# Mutations in a minibinder against an Octadecabacter YdhG-like domain-containing protein

## The target and the starting design

The target is a YdhG-like domain-containing protein from Octadecabacter, and the sequence used may be one domain of it.

Target sequence: MDETVKSTIIETVVARAKDLRPSIHIGSKYGGTIFVTDPEFPDSVSLVGGVYGYKDYVSVEFSKGAGFDDPNGLLAGKGKARRHVKLHSLGDIDAMNVAGFLSQAFA

The binder is a 90-residue helical minibinder.

Starting design: MSIEEKIKKSNEKKLKELEKVLKEAIEKTDDDDQAKKILKEMLDEAKSLRKKGKIDDIEVSDLIEDVLDFFDVTKDDKGVKLVEKIKKIN

The two are predicted to dock like this:
């Protein structure tokens, strides 16, 4: 994936997260951007999602995504609670319902 | 041995096995792949948790799930199977 496109996807996702919850804390973990509801609490409680730039896609990950309303089956993942979507283009931000899942992560 | 000592030894063993899995994955990952940076940070976290005087069950469980999710995202079925085996260590 072109590095400029990847950076634009990441920046767009972060901007939408801030629009959905202006109080969300933005941190760093594993070379990616994480969304933290309250940095005074452990990650097990307050880390609700993250954005990670891989070689060929951007992964948006949701700590409790297994409990989300996902009628179109867009979320992937085999873990107990964690789910993700993969973005291969700017158009995938909307196509993979990123804002809808972020809204549920921040609820 | 007390229940607390058994849990601590189990978590230490889980972390040691997780470090081995992560080291092998790092070796096989291209240097220009962002995945290698993620793997290195997870390895560093495993080492840090193991060096703590008190190893928290929640922190160990969370790291194991982070590694499992990484292998799931990157479609590494062998990695998924190895981590699932680590979760079952007593």
């Amino acid at each position: 994936m072109d590095e400029t496109v990847k950076s634009t996807i990441i920046e767009t996702v972060v901007a939408r997260a801030k629009d959905l919850r202006p109080s969300i804390h933005i941190g760093s973990k594993y070379g990616g951007t994480i969304f933290v509801t309250d940095p005074e609490f452990p990650d097990s409680v307050s880390l609700v999602g993250g954005v990670y730039g891989y070689k060929d896609y951007v992964s948006v990950e949701f700590s409790k995504g297994a409990g989300f309303d996902d009628p179109n089956g867009l979320l992937a993942g085999k873990g107990k609670a964690r789910r993700h979507v993969k973005l291969h283009s700017l158009g995938d931000i909307d196509a993979m319902n990123v804002a809808g899942f972020l809204s549920q992560a921040f609820a | 041995m007390s229940i607390e000592e058994k849990i601590k030894k189990s978590n230490e063993k889980k972390l040691k096995e997780l470090e081995k899995v992560l080291k092998e994955a790092i070796e096989k990952t291209d240097d220009d792949d962002q995945a290698k940076k993620i793997l290195k940070e997870m390895l560093d976290e495993a080492k840090s948790l193991r060096k703590k005087g008190k190893i928290d069950d929640i922190e160990v469980s969370d790291l194991i799930e982070d590694v499992l999710d990484f292998f799931d995202v990157t479609k590494d079925d062998k990695g998924v199977k190895l981590v699932e085996k680590i979760k079952k260590i007593n």

Every structure and every binding outcome below is a computational estimate derived from predicted complexes; nothing here has been measured.

In the model, the binder meets the target mainly through its second and third helices. From helix 2, Q34 lies on the target's G53, A35 on Y54, and I38 between Y30 and Y54. Further along, E41 hydrogen-bonds through its side chain to the backbone of Y30 and G31, M42 covers Y30, and E45 hydrogen-bonds to Y30. From helix 3, D66 forms salt bridges with the target's K29 and R82 and a hydrogen bond to Y30. F70, V73 and T74 pack against Y54, while D72 sits by G77 and K78. The surface offered by the target is thus rich in tyrosine and in basic side chains.

Each mutant is compared with the current lead, which at first is the starting design.

## L63F

L63, on the binder's helix 3, makes only slight contact with the target's Y30. The mutation replaces it with a larger, aromatic side chain. The modelled interaction is essentially unchanged, and the current lead stays in place. F63 touches Y30 as lightly as leucine did, so the extra size probably finds little new surface to cover.

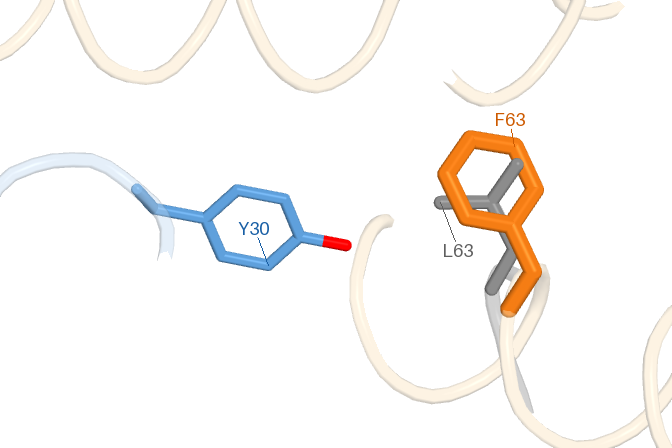
Close-up of L63F, with the old side chain in gray, the new one in orange and the target's Y30 in blue. The close-ups each come from a single predicted structure, whose polar contacts are dashed; the text counts only contacts that most of the models share.

## K37E

K37, on helix 2, rests against the target's G31. The mutation reverses its charge. Predicted binding shows no clear change, and the starting design remains the current lead. E37 has no lasting contact with the target, although the binder's Q34 gains a hydrogen bond to the target's E3. Glycine has no side chain to pair with either charge, which may be why the reversal matters little.

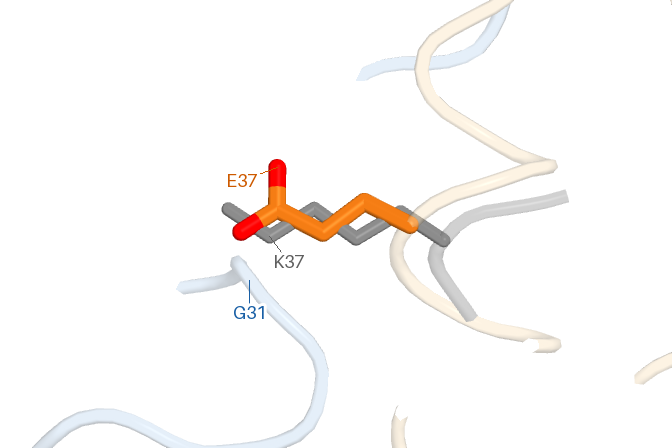
Close-up of K37E beside the target's G31.

## E45S

E45, on helix 2, hydrogen-bonds to the target's Y30. The mutation puts a short, uncharged side chain there. This mutant is predicted to improve binding by a large margin and becomes the current lead. S45 only grazes Y30, so the gain comes despite a lost hydrogen bond. Elsewhere, the binder's D32 now forms a salt bridge with the target's K55. That pairing of opposite charges may contribute, but the contacts at position 45 do not themselves explain so large an effect.

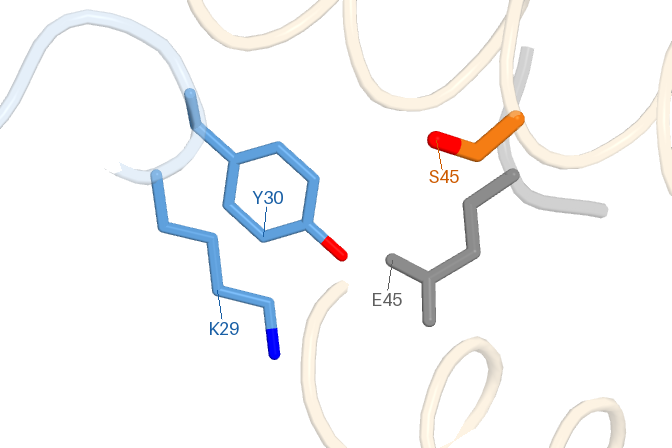
Close-up of E45S, with the target's K29 and Y30.

## K37A

The mutation returns to position 37, where lysine now has only slight contact with the target's G31, and trims the side chain to a methyl group. The modelled interaction gets much weaker, and the E45S design remains the current lead. A37 has no lasting contact, and the larger losses lie elsewhere: D30 gives up a salt bridge with the target's K55, D33 a hydrogen bond to the K55 backbone, and I38 its packing on Y52. Alanine lacks the length and charge that lysine and glutamate share, which may matter here, though the direct contacts do not show how.

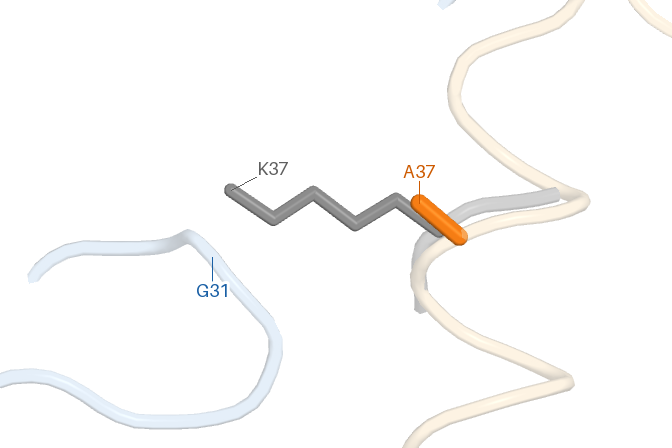
Close-up of K37A beside the target's G31.

## Q34F, E41V, L63I and D69N

Four mutations come together. In the current lead, Q34 packs on the target's G53, E41 hydrogen-bonds to the backbone of Y30 and G31, L63 lightly touches Y30, and D69 lies against R82 but close to the like-charged E61. The combination is predicted to impair binding severely, and the lead is kept. The model no longer places the binder reliably on the target, so no new contacts can be read. Valine at 41 cannot replace glutamate's side-chain hydrogen bonds, a plausible contributor, but the four effects cannot be separated here.

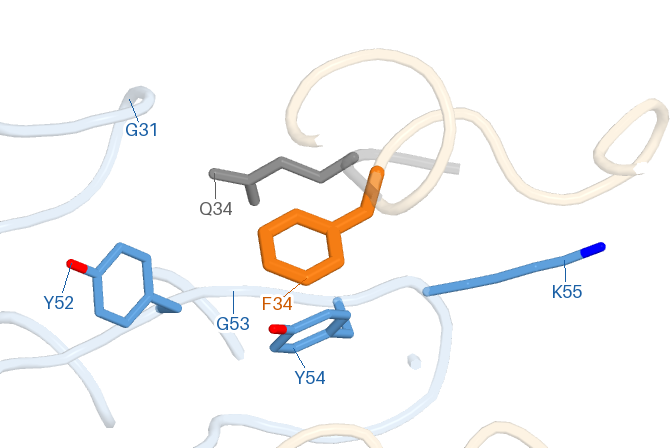
Close-up of Q34F, with the mutant laid onto the earlier design's pose and the target's G31, Y52, G53, Y54 and K55 drawn.

## Q34N, A35V, M42K and D62S

This mutant changes three helix 2 residues and one on helix 3. Q34 packs on the target's G53, A35 on Y54 and M42 on Y30, while D62 lightly touches S44 and R82. Predicted binding drops sharply, and the current lead does not change. Again the model gives no dependable placement for the mutant. M42K trades a nonpolar side chain against tyrosine for a charged one, which may hurt, but nothing in this combination isolates it.

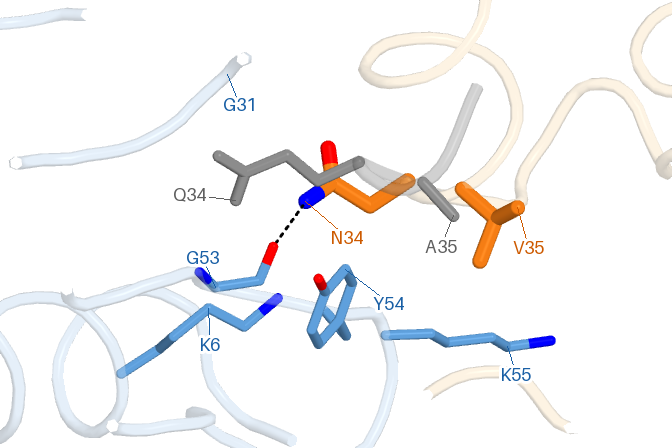
Close-up of Q34N and A35V, with the target's K6, G31, G53, Y54 and K55.

## E65T

E65, on helix 3, lies at the edge of contact with the target's R82. The mutation shortens the side chain and removes its charge. The modelled interaction gets plainly weaker, so the lead is retained. T65 has no lasting contact. The binder's D69 picks up a salt bridge with R82 and is no longer crowded against E61, yet D33 loses its hydrogen bond to the K55 backbone and I38 its packing on Y52. Losing a negative charge near arginine is a likely part of the cost.

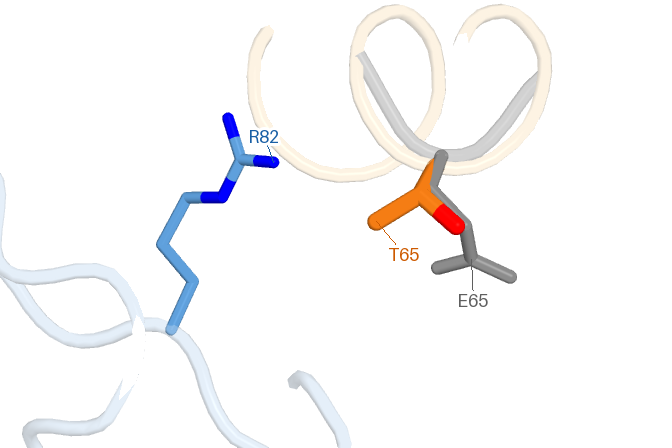
Close-up of E65T beside the target's R82.

## D33R

D33, at the start of helix 2, packs on the target's K55 and hydrogen-bonds to its backbone. The mutation swaps this acid for a long basic side chain. Predicted binding stays about level, and the current lead stands. R33 has no lasting contact with the target, and D30 and D32 both lose their salt bridges with K55. In exchange, D31 forms a salt bridge with K55, while D32 packs on Y54 and hydrogen-bonds to the K55 backbone. The cluster of acids here may let one neighbor stand in for another.

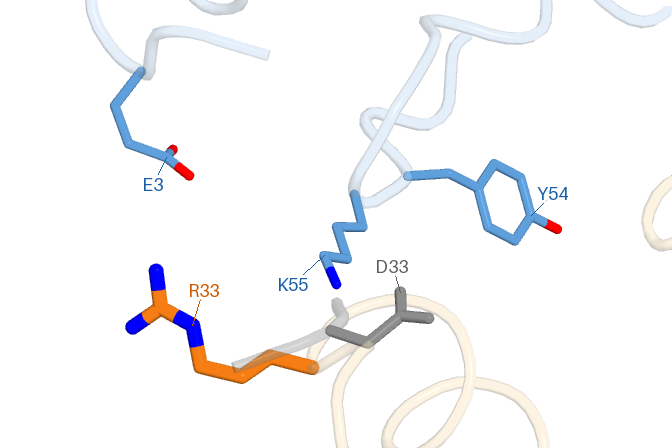
Close-up of D33R, with the target's E3, Y54 and K55.

## Q34L

Here Q34, which packs on the target's G53, is changed alone to a nonpolar side chain of similar size. The mutant is predicted to bind far worse, and the lead is unchanged. The model finds no trustworthy placement for it, so its contacts cannot be compared. Since size barely changes, the loss of the polar amide is the likelier problem.

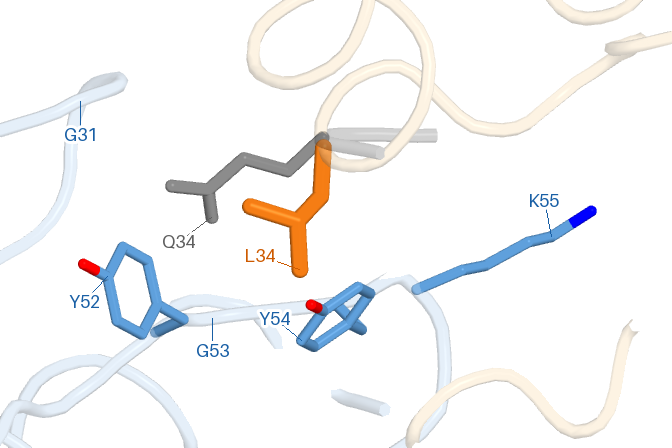
Close-up of Q34L, with the mutant laid onto the earlier design's pose and the target's G31, Y52, G53, Y54 and K55 drawn.

## D30F, D62E, E65L and D72Y

Three of these mutations remove an acid, and D62E keeps one. D30 forms a salt bridge with the target's K55, D62 and E65 have only slight contacts around S44 and R82, and D72 packs on G77 while hydrogen-bonding to the K78 backbone. The modelled interaction becomes much weaker, leaving the lead as it was. E62 gains a hydrogen bond to S44, and Y72 packs on K78 and G79, but F30 and L65 have no lasting contact. D32 and D33 also shift around K55, and Q34 gains a hydrogen bond to the Y30 backbone. Removing acids that face basic residues may outweigh these gains, though no single mutation can be blamed.

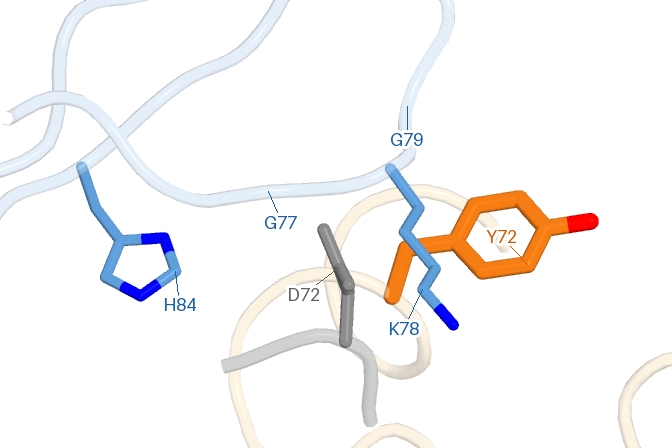
Close-up of D72Y, with the target's G77, K78, G79 and H84.

## D69T

D69, on helix 3, packs on the target's R82 but sits close to E61, another acid. The mutation substitutes a small, uncharged side chain that can still hydrogen-bond. It is predicted to improve binding plainly, and the E45S, D69T design becomes the current lead. T69 packs on R82 and hydrogen-bonds to it, and the binder's D62 now packs on S44. Relief from the repulsion with E61 is the likely reason.

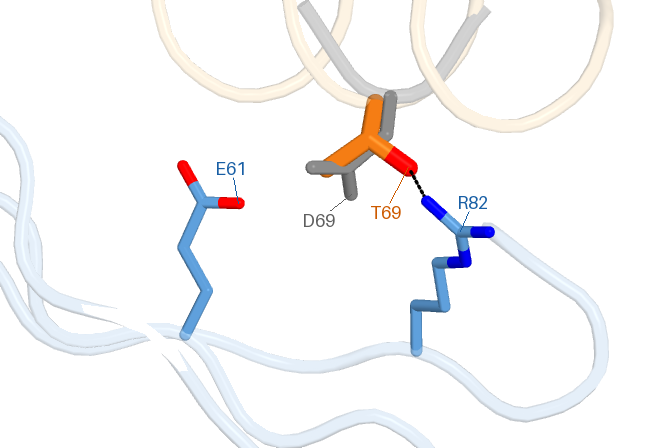
Close-up of D69T, with the target's E61 and R82.

## K75E

K75, in the loop after helix 3, lightly touches the target's K86, a residue of the same charge. The mutation reverses the binder's charge. Despite the sensible pairing, the modelled interaction holds about steady, and the lead is kept. E75 forms a salt bridge with K86, and D77 forms one with K78. Salt bridges on an exposed surface often add little, which may be the case here.

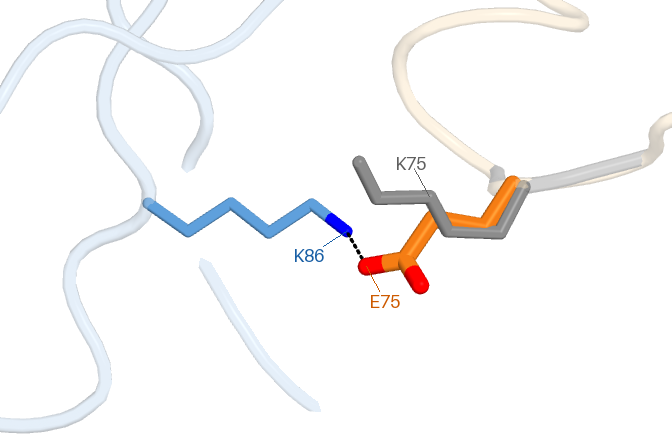
Close-up of K75E beside the target's K86.

## D30P, I38L, E65P and F70R

In the current lead, D30 barely reaches the target's K55, I38 packs on Y52 and Y54, the backbone of E65 hydrogen-bonds to R82, and F70 packs on Y54. All four positions change at once. Binding is predicted to be severely impaired, and the lead remains. The model cannot settle the mutant on the target. A proline within helix 3 and a charge in place of F70's aromatic ring are both plausible causes, but the combination does not tell them apart.

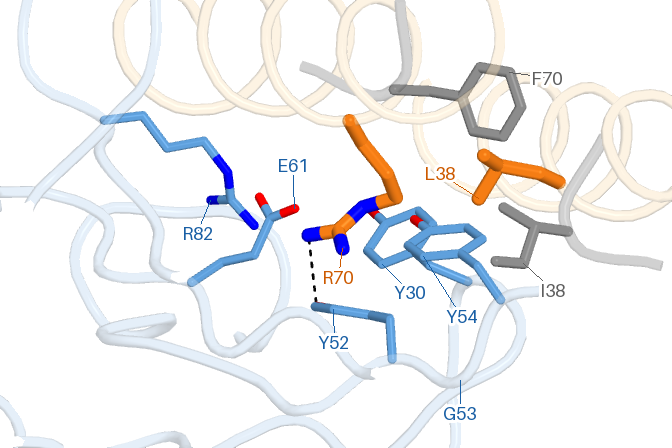
Close-up of F70R and I38L, with the target's Y30, Y52, G53, Y54, E61 and R82.

## I38Q, D62R, E65Q and D72E

I38 again packs on the target's Y52 and Y54, D62 on S44, and D72 on G77 with a hydrogen bond to the K78 backbone; E65 hydrogen-bonds to R82 through its own backbone. With all four replaced, the modelled interaction gets far weaker, and the current lead holds. No reliable arrangement emerges for the mutant. I38Q places a polar side chain where a nonpolar one met two tyrosines, a possible cause that remains untested on its own.

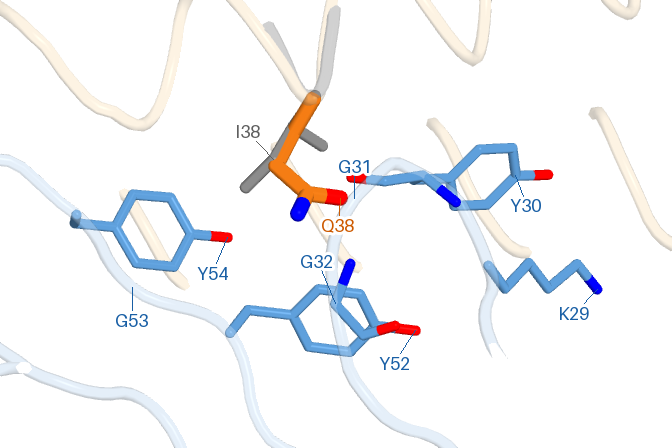
Close-up of I38Q, with the mutant laid onto the earlier design's pose and the target's K29, Y30, G31, G32, Y52, G53 and Y54 drawn.

## D62M

D62, on helix 3, packs on the target's S44. The mutation gives it a longer, nonpolar side chain. Predicted binding is not clearly altered, so the lead does not move. M62 keeps S44 and adds D43 and L47. Its greater reach probably explains the wider contact, but this brings no clear predicted benefit.

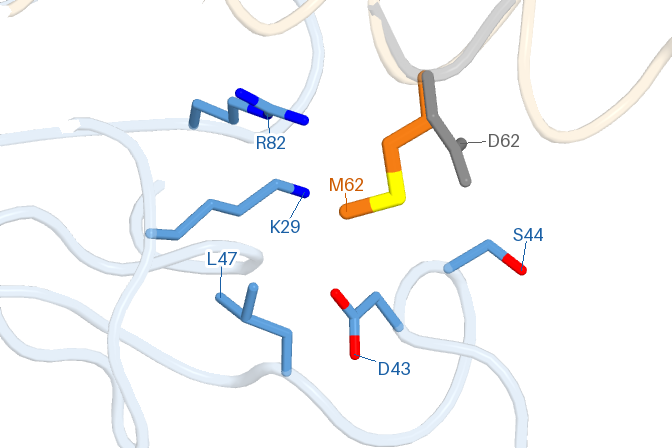
Close-up of D62M, with the target's K29, D43, S44, L47 and R82.

## Q34N

Q34 packs on the target's Y54 in the current lead. The mutation shortens the side chain while keeping its amide. The modelled interaction is about as strong as before, and the lead stays. N34 still packs on Y54. Retaining the polar amide may be what makes this change tolerable, in contrast to leucine.

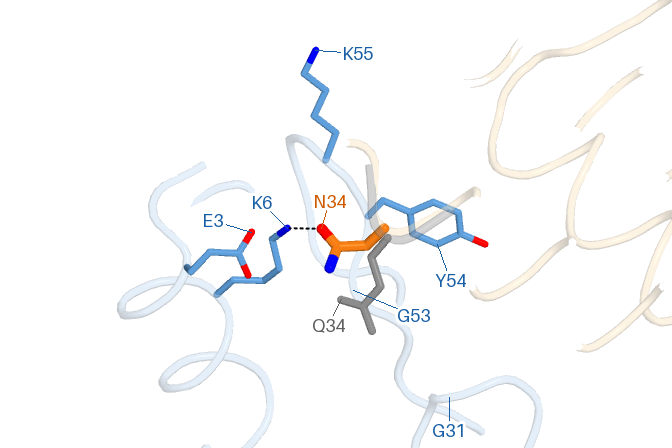
Close-up of Q34N, with the target's E3, K6, G31, G53, Y54 and K55.

## N11D, E41D, I58D and D62M

This mutant joins D62M to three new mutations. N11, on helix 1, has no lasting contact with the target; E41 packs on Y30 and hydrogen-bonds to the backbone of Y30 and G31; I58 barely meets S44; and D62 packs on S44. Together they are predicted to improve binding plainly, and all four join E45S and D69T in the current lead. D41 keeps its packing on Y30 and its hydrogen bond to the G31 backbone, while M62 reaches D43, S44 and L47. D11 and D58 have no lasting contact. Nearby, D32 trades its salt bridge with K55 for packing and a hydrogen bond to the K55 backbone, and D33 no longer packs there. D62M alone brought no clear change, so the gain probably needs at least one of the other mutations, but the contacts do not show which.

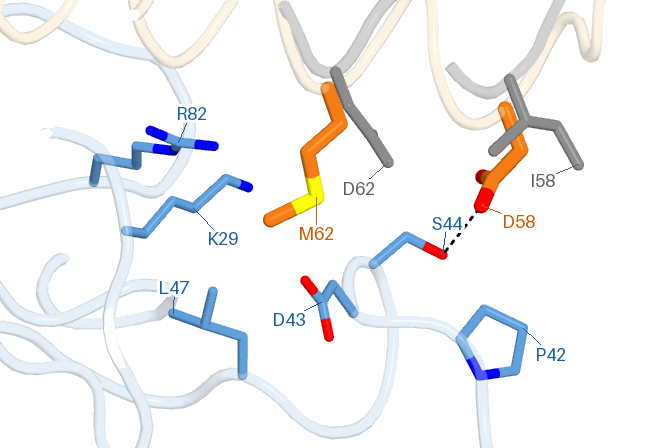
Close-up of D62M and I58D, with the target's K29, P42, D43, S44, L47 and R82.

## F70L

F70, on helix 3, packs on the target's Y54. The mutation keeps the side chain nonpolar but removes its ring. Binding is predicted to be impaired by a large margin, and the mutation is not carried forward. L70 still packs on Y54, yet D32 loses its packing on K55 and its hydrogen bond to the backbone there, keeping only a salt bridge, and I38 no longer packs on Y52. Leucine cannot offer tyrosine an aromatic partner, which is a likely reason.

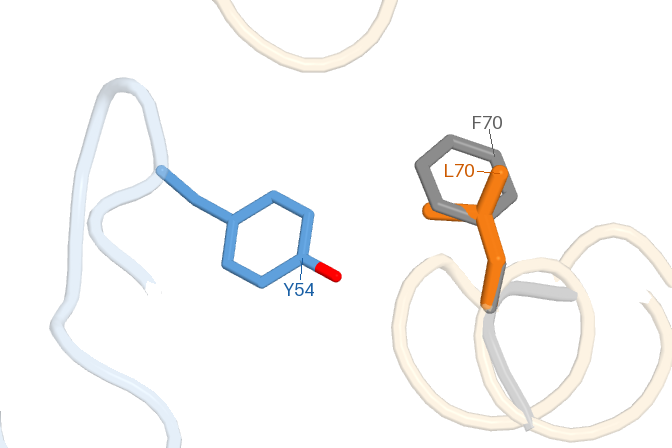
Close-up of F70L beside the target's Y54.

## The best design

The best design overall carries N11D, E41D, E45S, I58D, D62M and D69T, and its modelled interaction is far stronger than that of the starting design.

Final design: MSIEEKIKKSDEKKLKELEKVLKEAIEKTDDDDQAKKILKDMLDSAKSLRKKGKIDDDEVSMLIEDVLTFFDVTKDDKGVKLVEKIKKIN

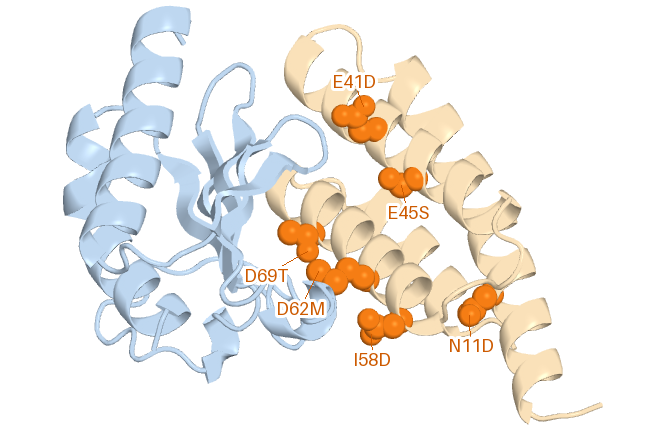
The whole final complex, with the target in pale blue, the binder in pale orange and the side chains that differ from the start shown as orange spheres.

## What this target wants from a binder

The predictions favor a nonpolar and aromatic core against the target's tyrosines. Position 70 has the clearest evidence: phenylalanine is preferred, since leucine alone costs a great deal even while touching Y54. I38, A35, M42 and V73 complete this core in the best design. Replacing I38, A35 or M42 occurred only within failed combinations, so keeping them is prudent rather than proven.

Position 34 favors a polar amide. Asparagine serves about as well as glutamine, whereas leucine is heavily penalized; phenylalanine also appeared in a failed combination.

Around the basic residues, acids are useful but not interchangeable. D66 pairs with K29 and R82 in the best design and was never varied. E65 is worth keeping near R82, since threonine weakens the prediction. D72 reaches the K78 backbone, though its replacements were tested only in company. Near K55, the acids at 30 to 33 seem partly able to cover for one another, as the tolerance of D33R suggests. At position 69, close to the target's E61, threonine is favored over aspartate.

Small changes can matter beyond their own contacts. Serine is strongly favored over glutamate at 45, and alanine at 37 is costly although glutamate was tolerated there in the starting design. Aspartate at 41 and methionine at 62 belong to the best combination, but their separate shares of its gain remain unresolved. The predictions advise against removing the ring at 70, putting a purely nonpolar side chain at 34, or placing an acid at 69 beside E61.